# Fitting a nanobody to a helix and a strand on BN533_00655

A site where a helix runs beside a β-strand poses a mixed chemical problem. Backbone groups need well-aligned hydrogen-bond partners, nonpolar side chains offer surface to bury, and the charged residues among them are costly to take out of water. The site here belongs to the UPF0102 protein BN533_00655 from Phascolarctobacterium, and the binder is a 123-residue nanobody (VHH).

Target sequence: MTEARQRLGKKGEDAACAYLERKGYVICRRNYRCRYGEIDIIAAKGGELSFVEVKTRRNLNFGLPRLAVTYAKQQKIRSAALFYLQQENRHQQMLSFDVIEILVEGNVARLHHLPHCF

Starting nanobody: QVQLVESGGGLVQPGGSLRLSCAASGRGFSKLDMNWVRQPPGKGLEWVSGITATRGRTVYADSVEGRFTIIRDNDKKMVYLQMTSLKTEDTAVYYCAKDPFFEGMLILAEGSEGQGTQVTVSS

Folding the sequences together gives this model.
């Protein structure tokens, strides 16, 4: 994995957090990892807890955002989310599984937030 | 929180002038850095100009410096782009944006810009 790709991924996650905060979310956790999987961002707004997968790309090709998160990865994210809820002793939460896609071109990047994506 | 609507685009001849307007609604406009971006036909987005909230400092892309002027009016919740000496290369859809610069990159969230306003410079 090149240093440039790692930097792009980190810029994408930071930008996603900045976006969510501007939308009124509180960032609960970043880069949550457990034995069941990983979650890029866990954020809360209005009694809803959102588990967010961030995808950053340099080039926009036509495609559906939900095709970018495989069923296997979706299951790992759901399992990690359940473990997070138990560890934090949270129950009766409204949940959302989101994708944030960031498409970089030059010095501008477009951000697409897809709530309730899976 | 802040909604943006661009207007003022049109068809002009090279060398002409045009003033774009960006009307903001909602709270907090005066605390936001504001930007103009454009999308030329068949190309990606290109940052054009920005103006800071705190001291009204203006910044311009090299391609437009000296020809374009960004102006903000916090009382009216407006941002303007005064364009002069227009070139065919300035043909684009122009968007007003309130999103932050992050590590030298403008992050434009879907739905944070308006529908844009078309500027066509053609002889």

All structures and binding outcomes below are computational estimates, and none has been measured. Numbering is sequential along each chain and follows no antibody scheme. Each variant is made from, and compared with, the best design so far, called the reference. Mutations are always in the binder.

## 1. Leu106Tyr

Binder Leu106 forms backbone-to-backbone hydrogen bonds with target Asn107 and Ala109. With tyrosine here, the variant underperforms in silico, and the starting design remains the reference. The mutant cannot be placed reliably on the target, so there are no contacts to explain the result.

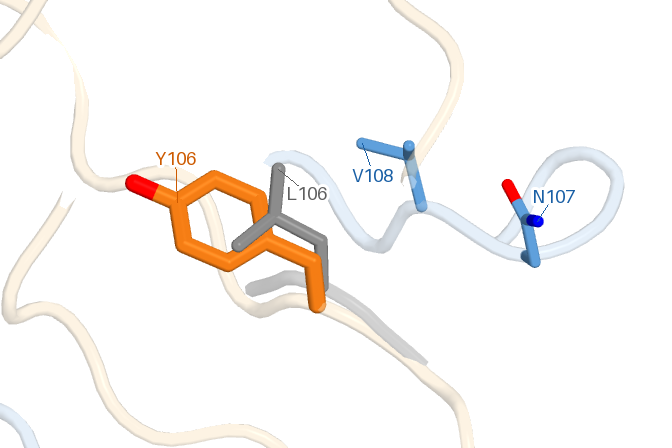
Leu106Tyr, with the old side chain in gray, the new one in orange, and target Asn107 and Val108 in blue. Here and below, any dashes link polar atoms that lie close in one sampled model; a bond that most other predictions lack is treated as absent in the text.

## 2. Pro100Phe

Binder Pro100 rests against target Arg22. Phenylalanine in its place is favored by the calculation, and this variant becomes the reference.

The ring keeps the contact with Arg22 and extends across Ala18 and Tyr19 on the target helix. Elsewhere, binder Leu45 gains a backbone hydrogen bond to target Glu105. Wider nonpolar coverage of the helix is the likely benefit, although removing proline may also let the loop settle differently.

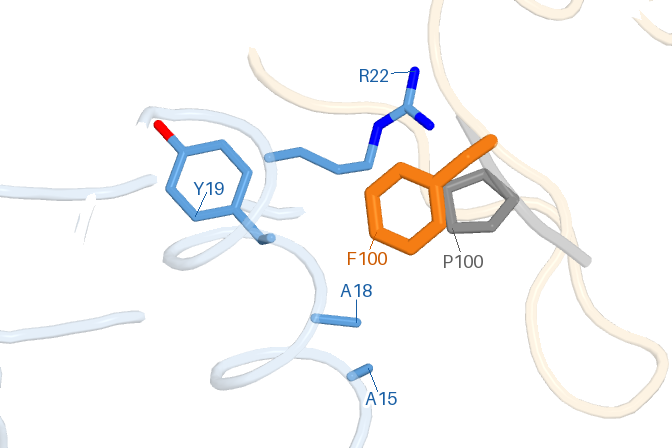
Pro100Phe beside target Ala15, Ala18, Tyr19 and Arg22.

## 3. Leu108Arg

Binder Leu108 touches target Val108 while its backbone pairs with target Ala109 and Leu111. The arginine variant underperforms the reference in silico by a large margin. No dependable model of the complex emerges. A long, charged side chain probably sacrifices the nonpolar contact and unsettles the backbone pairing around it.

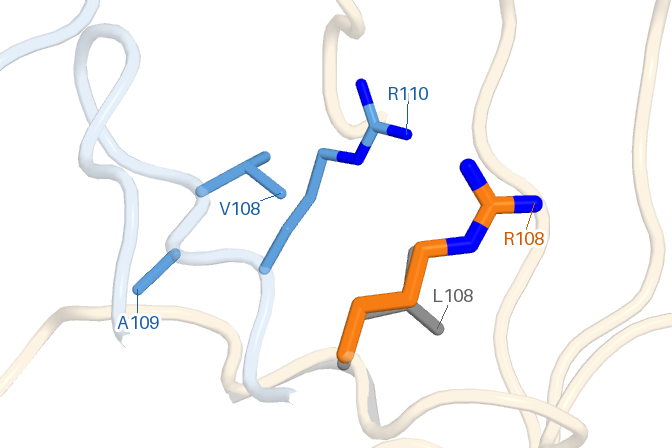
Leu108Arg with target Val108, Ala109 and Arg110.

## 4. Ile107Trp

In the reference, binder Ile107 lies against target Leu111. The calculation disfavors tryptophan here, so isoleucine stays.

The indole reaches target Ala15, Ile102 and Ala109 but gives up Leu111, and binder Glu113 picks up a salt bridge with target Arg110. Touching more residues need not mean fitting better: the ring may be too bulky for the space between helix and strand.

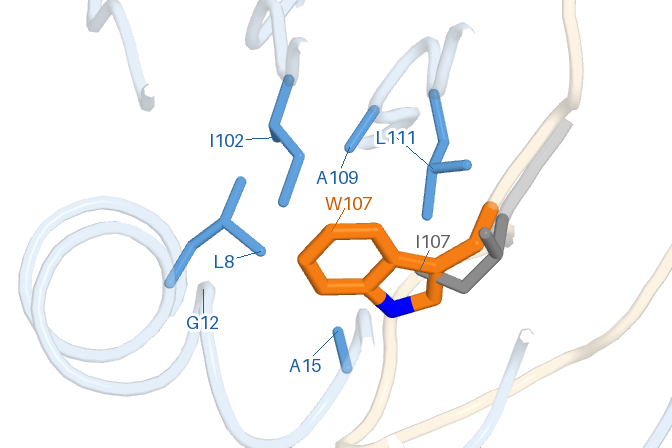
Ile107Trp among target Leu8, Gly12, Ala15, Ile102, Ala109 and Leu111.

## 5. Leu32Ala

Binder Leu32 has no consistent contact with the target. Trimming it to alanine leaves the design about level with the reference in silico, and the mutation is not kept. Alanine finds no partner either, which fits a position outside the interface. The salt bridge from binder Glu113 to target Arg110 appears here too, without evident benefit.

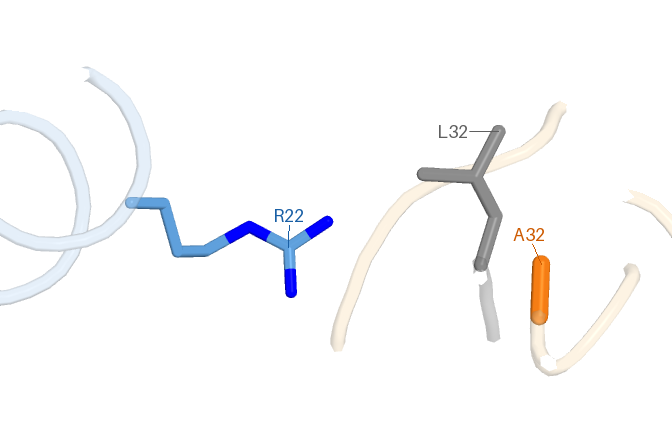
Leu32Ala, shown with target Arg22.

## 6. Phe102Lys

The ring of binder Phe102 covers Asp14, Ala15 and Ala18 on the target helix. Its replacement by lysine is disfavored by the calculation. The lysine only grazes target Ala18 and forms no salt bridge with Asp14. This patch seems to suit a broad nonpolar surface better than a complementary charge.

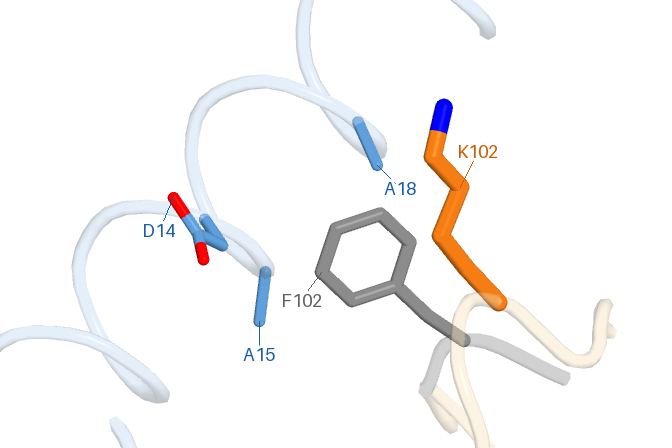
Phe102Lys next to target Asp14, Ala15 and Ala18.

## 7. Met105Glu

Binder Met105 nestles against target Val104, Asn107, Val108 and Ala109. The calculation strongly disfavors glutamate at this position. The predicted placement is too uncertain to read contacts from, but a carboxylate in these largely nonpolar surroundings would plausibly lose its water and get little in return.

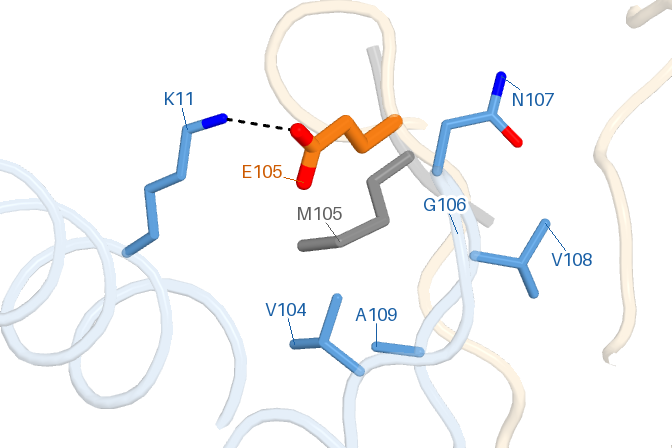
Met105Glu with target Lys11, Val104 and the stretch from Gly106 to Ala109.

## 8. Met105Asn

The same methionine, in contact with target Val104 and Asn107 through Ala109, now becomes asparagine. This variant underperforms in silico, and Met105 is retained. Again the complex has no trustworthy arrangement. Taken together, the two substitutions suggest that losing the long nonpolar side chain is costly and that a negative charge adds to the cost.

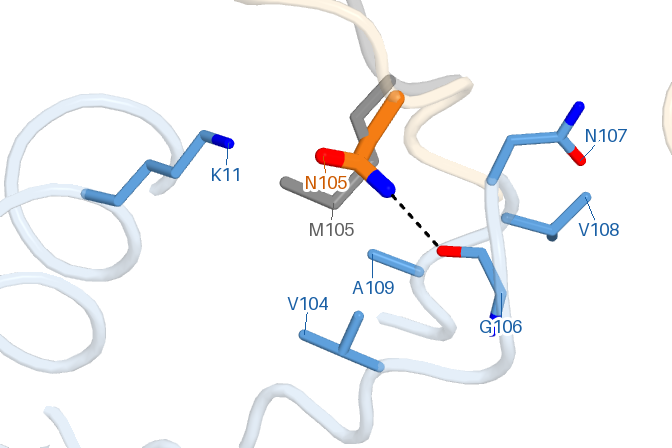
Met105Asn amid target Lys11, Val104, Gly106, Asn107, Val108 and Ala109.

## 9. Glu103Trp

Binder Glu103 sits close to target Asp14, putting two negative charges side by side. Swapping it for tryptophan gives a variant that underperforms the reference in silico.

The like-charge pairing is gone, but the indole hardly reaches Asp14, and binder Met105 loses its contact with target Ala109. The large ring may disturb the neighboring loop while burying little surface of its own.

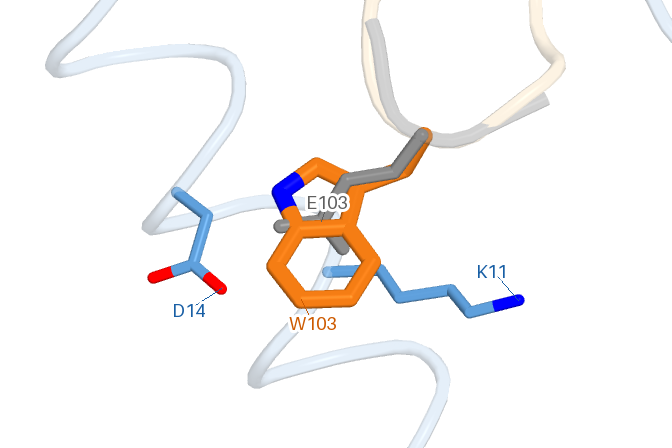
Glu103Trp near target Lys11 and Asp14.

## 10. Ala109Lys

The binder's Ala109 sits against target Tyr19. Lysine here is heavily disfavored by the calculation. Without a reliable model of the complex the cause is uncertain. The position does lie between two binder residues that pair with the target strand in the starting design, and it probably has little room for a long, charged side chain.

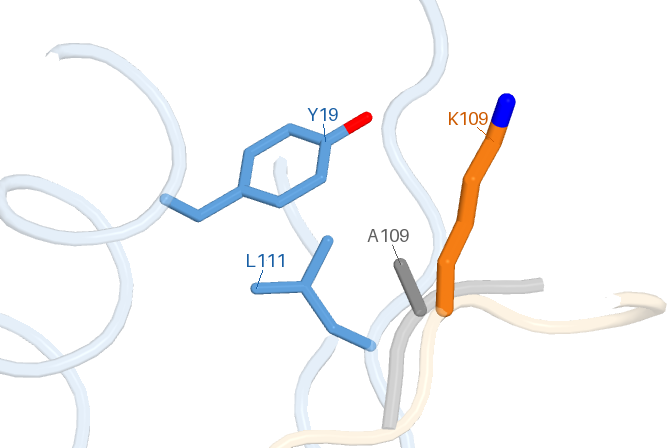
Ala109Lys with target Tyr19 and Leu111.

## 11. Leu32Lys

Binder Leu32, which has no regular partner on the target, is changed to lysine. The calculation shows no clear preference, so the reference stands. Lysine makes no lasting contact either. As with alanine, the predicted interface appears indifferent to this side chain.

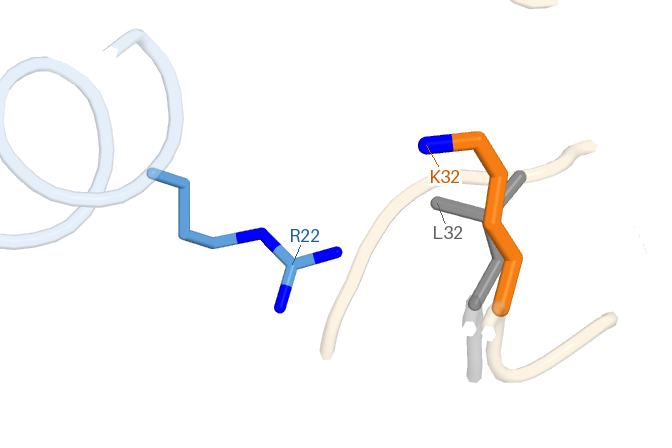
Leu32Lys, shown with target Arg22.

## 12. Phe100Tyr

Binder Phe100 spans target Ala18, Tyr19 and Arg22, and this mutation adds a hydroxyl to its ring. In silico, the tyrosine variant underperforms, leaving phenylalanine in place.

The new residue hydrogen-bonds to the backbone of target Tyr19 and still touches Tyr19 and Arg22, but the Ala18 contact is lost. Satisfying the hydroxyl may pull the ring from its better seat, and a hydrogen bond that merely replaces one to water often gains little.

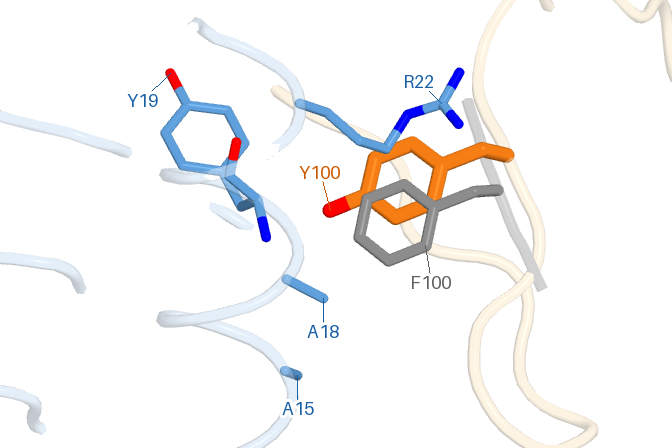
Phe100Tyr beside target Ala15, Ala18, Tyr19 and Arg22.

## 13. Leu106Tyr

Binder Leu106 still pairs through its backbone with target Asn107 and Ala109, and tyrosine now enters a reference that carries Phe100. The variant outperforms that reference in silico and replaces it.

Tyr106 preserves the backbone bonds and adds a contact with target Val108. The same mutation is disfavored in the starting design, so its effect seems to depend on context. Perhaps Phe100 anchors the loop well enough for the tyrosine to make use of the adjacent surface.

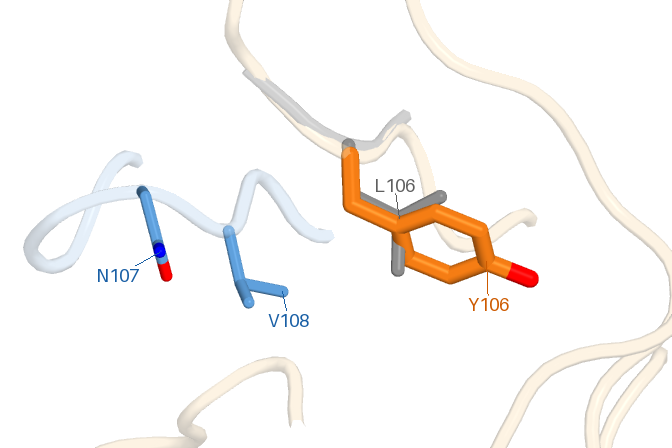
Leu106Tyr alongside target Asn107 and Val108.

## 14. Glu103Lys

This mutation reverses the charge of binder Glu103, which lies near the acidic target Asp14. The variant performs about the same as the reference in silico and is not carried forward. Lys103 does form a salt bridge with Asp14. Water may screen these charges enough that neither the old repulsion nor the new attraction matters much.

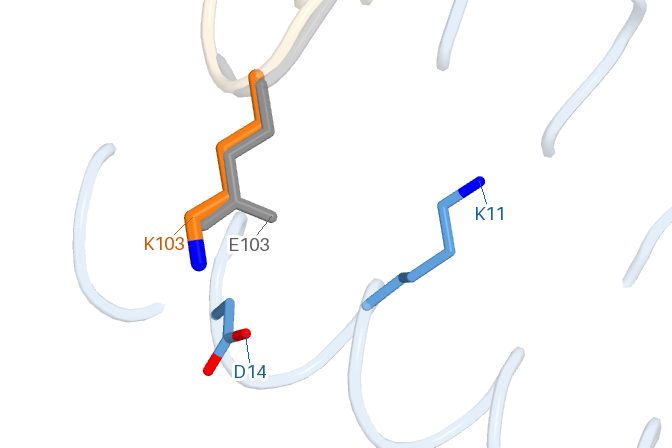
Glu103Lys near target Lys11 and Asp14.

## 15. Phe102Met

Binder Phe102, lying across target Asp14, Ala15 and Ala18, is exchanged for methionine. The calculation disfavors the exchange.

Methionine keeps target Asp14 and Ala15 but misses Ala18, while binder Ile107 gains a contact with target Ala15. Since lysine also falls short here, the ring's breadth and rigidity probably matter in addition to its nonpolar character.

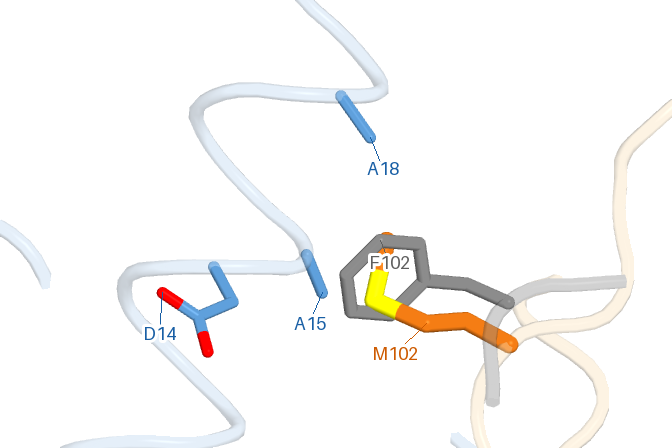
Phe102Met next to target Asp14, Ala15 and Ala18.

## 16. Arg55Asn

Binder Arg55 makes no persistent contact with the target. With asparagine there, the design roughly matches the reference in silico, and arginine is kept. The new side chain likewise has no stable partner, which is presumably why removing the charge makes so little difference.

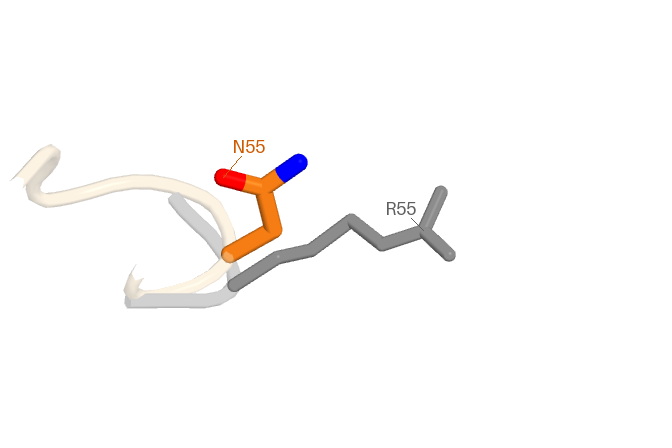
Arg55Asn, with the old binder laid onto the new pose and no target residue close enough to draw.

## 17. Asp99Met

Binder Asp99 only brushes target Arg22. Methionine at this position is favored by the calculation and joins the reference.

Met99 settles against target Val108. Meanwhile, binder Met105 loses its contacts with target Val108 and Ala109, and binder Tyr106 also lets go of Val108. Trading a poorly engaged charge for a nonpolar contact may account for the gain, though the rearrangement makes it hard to credit any one interaction.

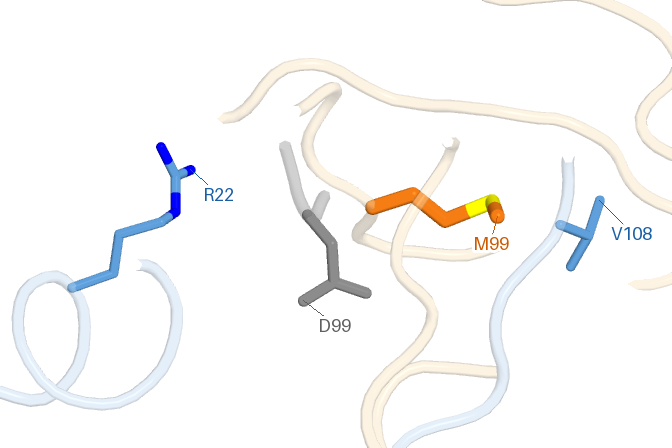
Asp99Met with target Arg22 and Val108.

## The resulting design

The best design overall is Asp99Met/Pro100Phe/Leu106Tyr. It outperforms the starting nanobody in silico by a large margin, and its interface is predicted with moderate confidence.

Final sequence: QVQLVESGGGLVQPGGSLRLSCAASGRGFSKLDMNWVRQPPGKGLEWVSGITATRGRTVYADSVEGRFTIIRDNDKKMVYLQMTSLKTEDTAVYYCAKMFFFEGMYILAEGSEGQGTQVTVSS

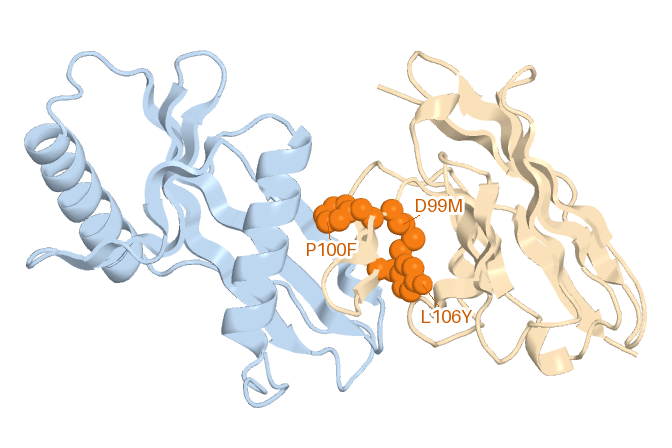
The whole final complex, with the target in pale blue, the binder in pale orange and the side chains that differ from the start as orange spheres.

## What this target wants from a binder

The predictions favor a loop that pairs with the target's backbone while covering the neighboring helix with nonpolar side chains. Binder Tyr106, Leu108 and Glu110 supply the backbone hydrogen bonds to target Asn107, Ala109 and Leu111. In the final model, Glu110 also forms a salt bridge with target Arg66 and a hydrogen bond with target His112, while binder Leu45 contacts target Glu105, Val108 and Arg110. No variant tests either of those two binder residues.

On the helix, the calculation favors phenylalanine at binder positions 100 and 102, where both rings reach target Ala18. Toward the strand, it favors methionine at binder positions 99 and 105, isoleucine at 107, leucine at 108 and a small alanine at 109. Tyrosine at 106 is favored once Phe100 is present.

The clearest things to avoid are the charged substitutions in this core: glutamate at binder position 105, arginine at 108 and lysine at 109. Tryptophan at 103 or 107, asparagine at 105, a hydroxyl on the ring at 100 and a flexible chain at 102 are also disfavored. The changes tried at binder positions 32 and 55, and a salt bridge from 103, make little predicted difference. In these models, well-fitted nonpolar contact counts for more than an added polar bond.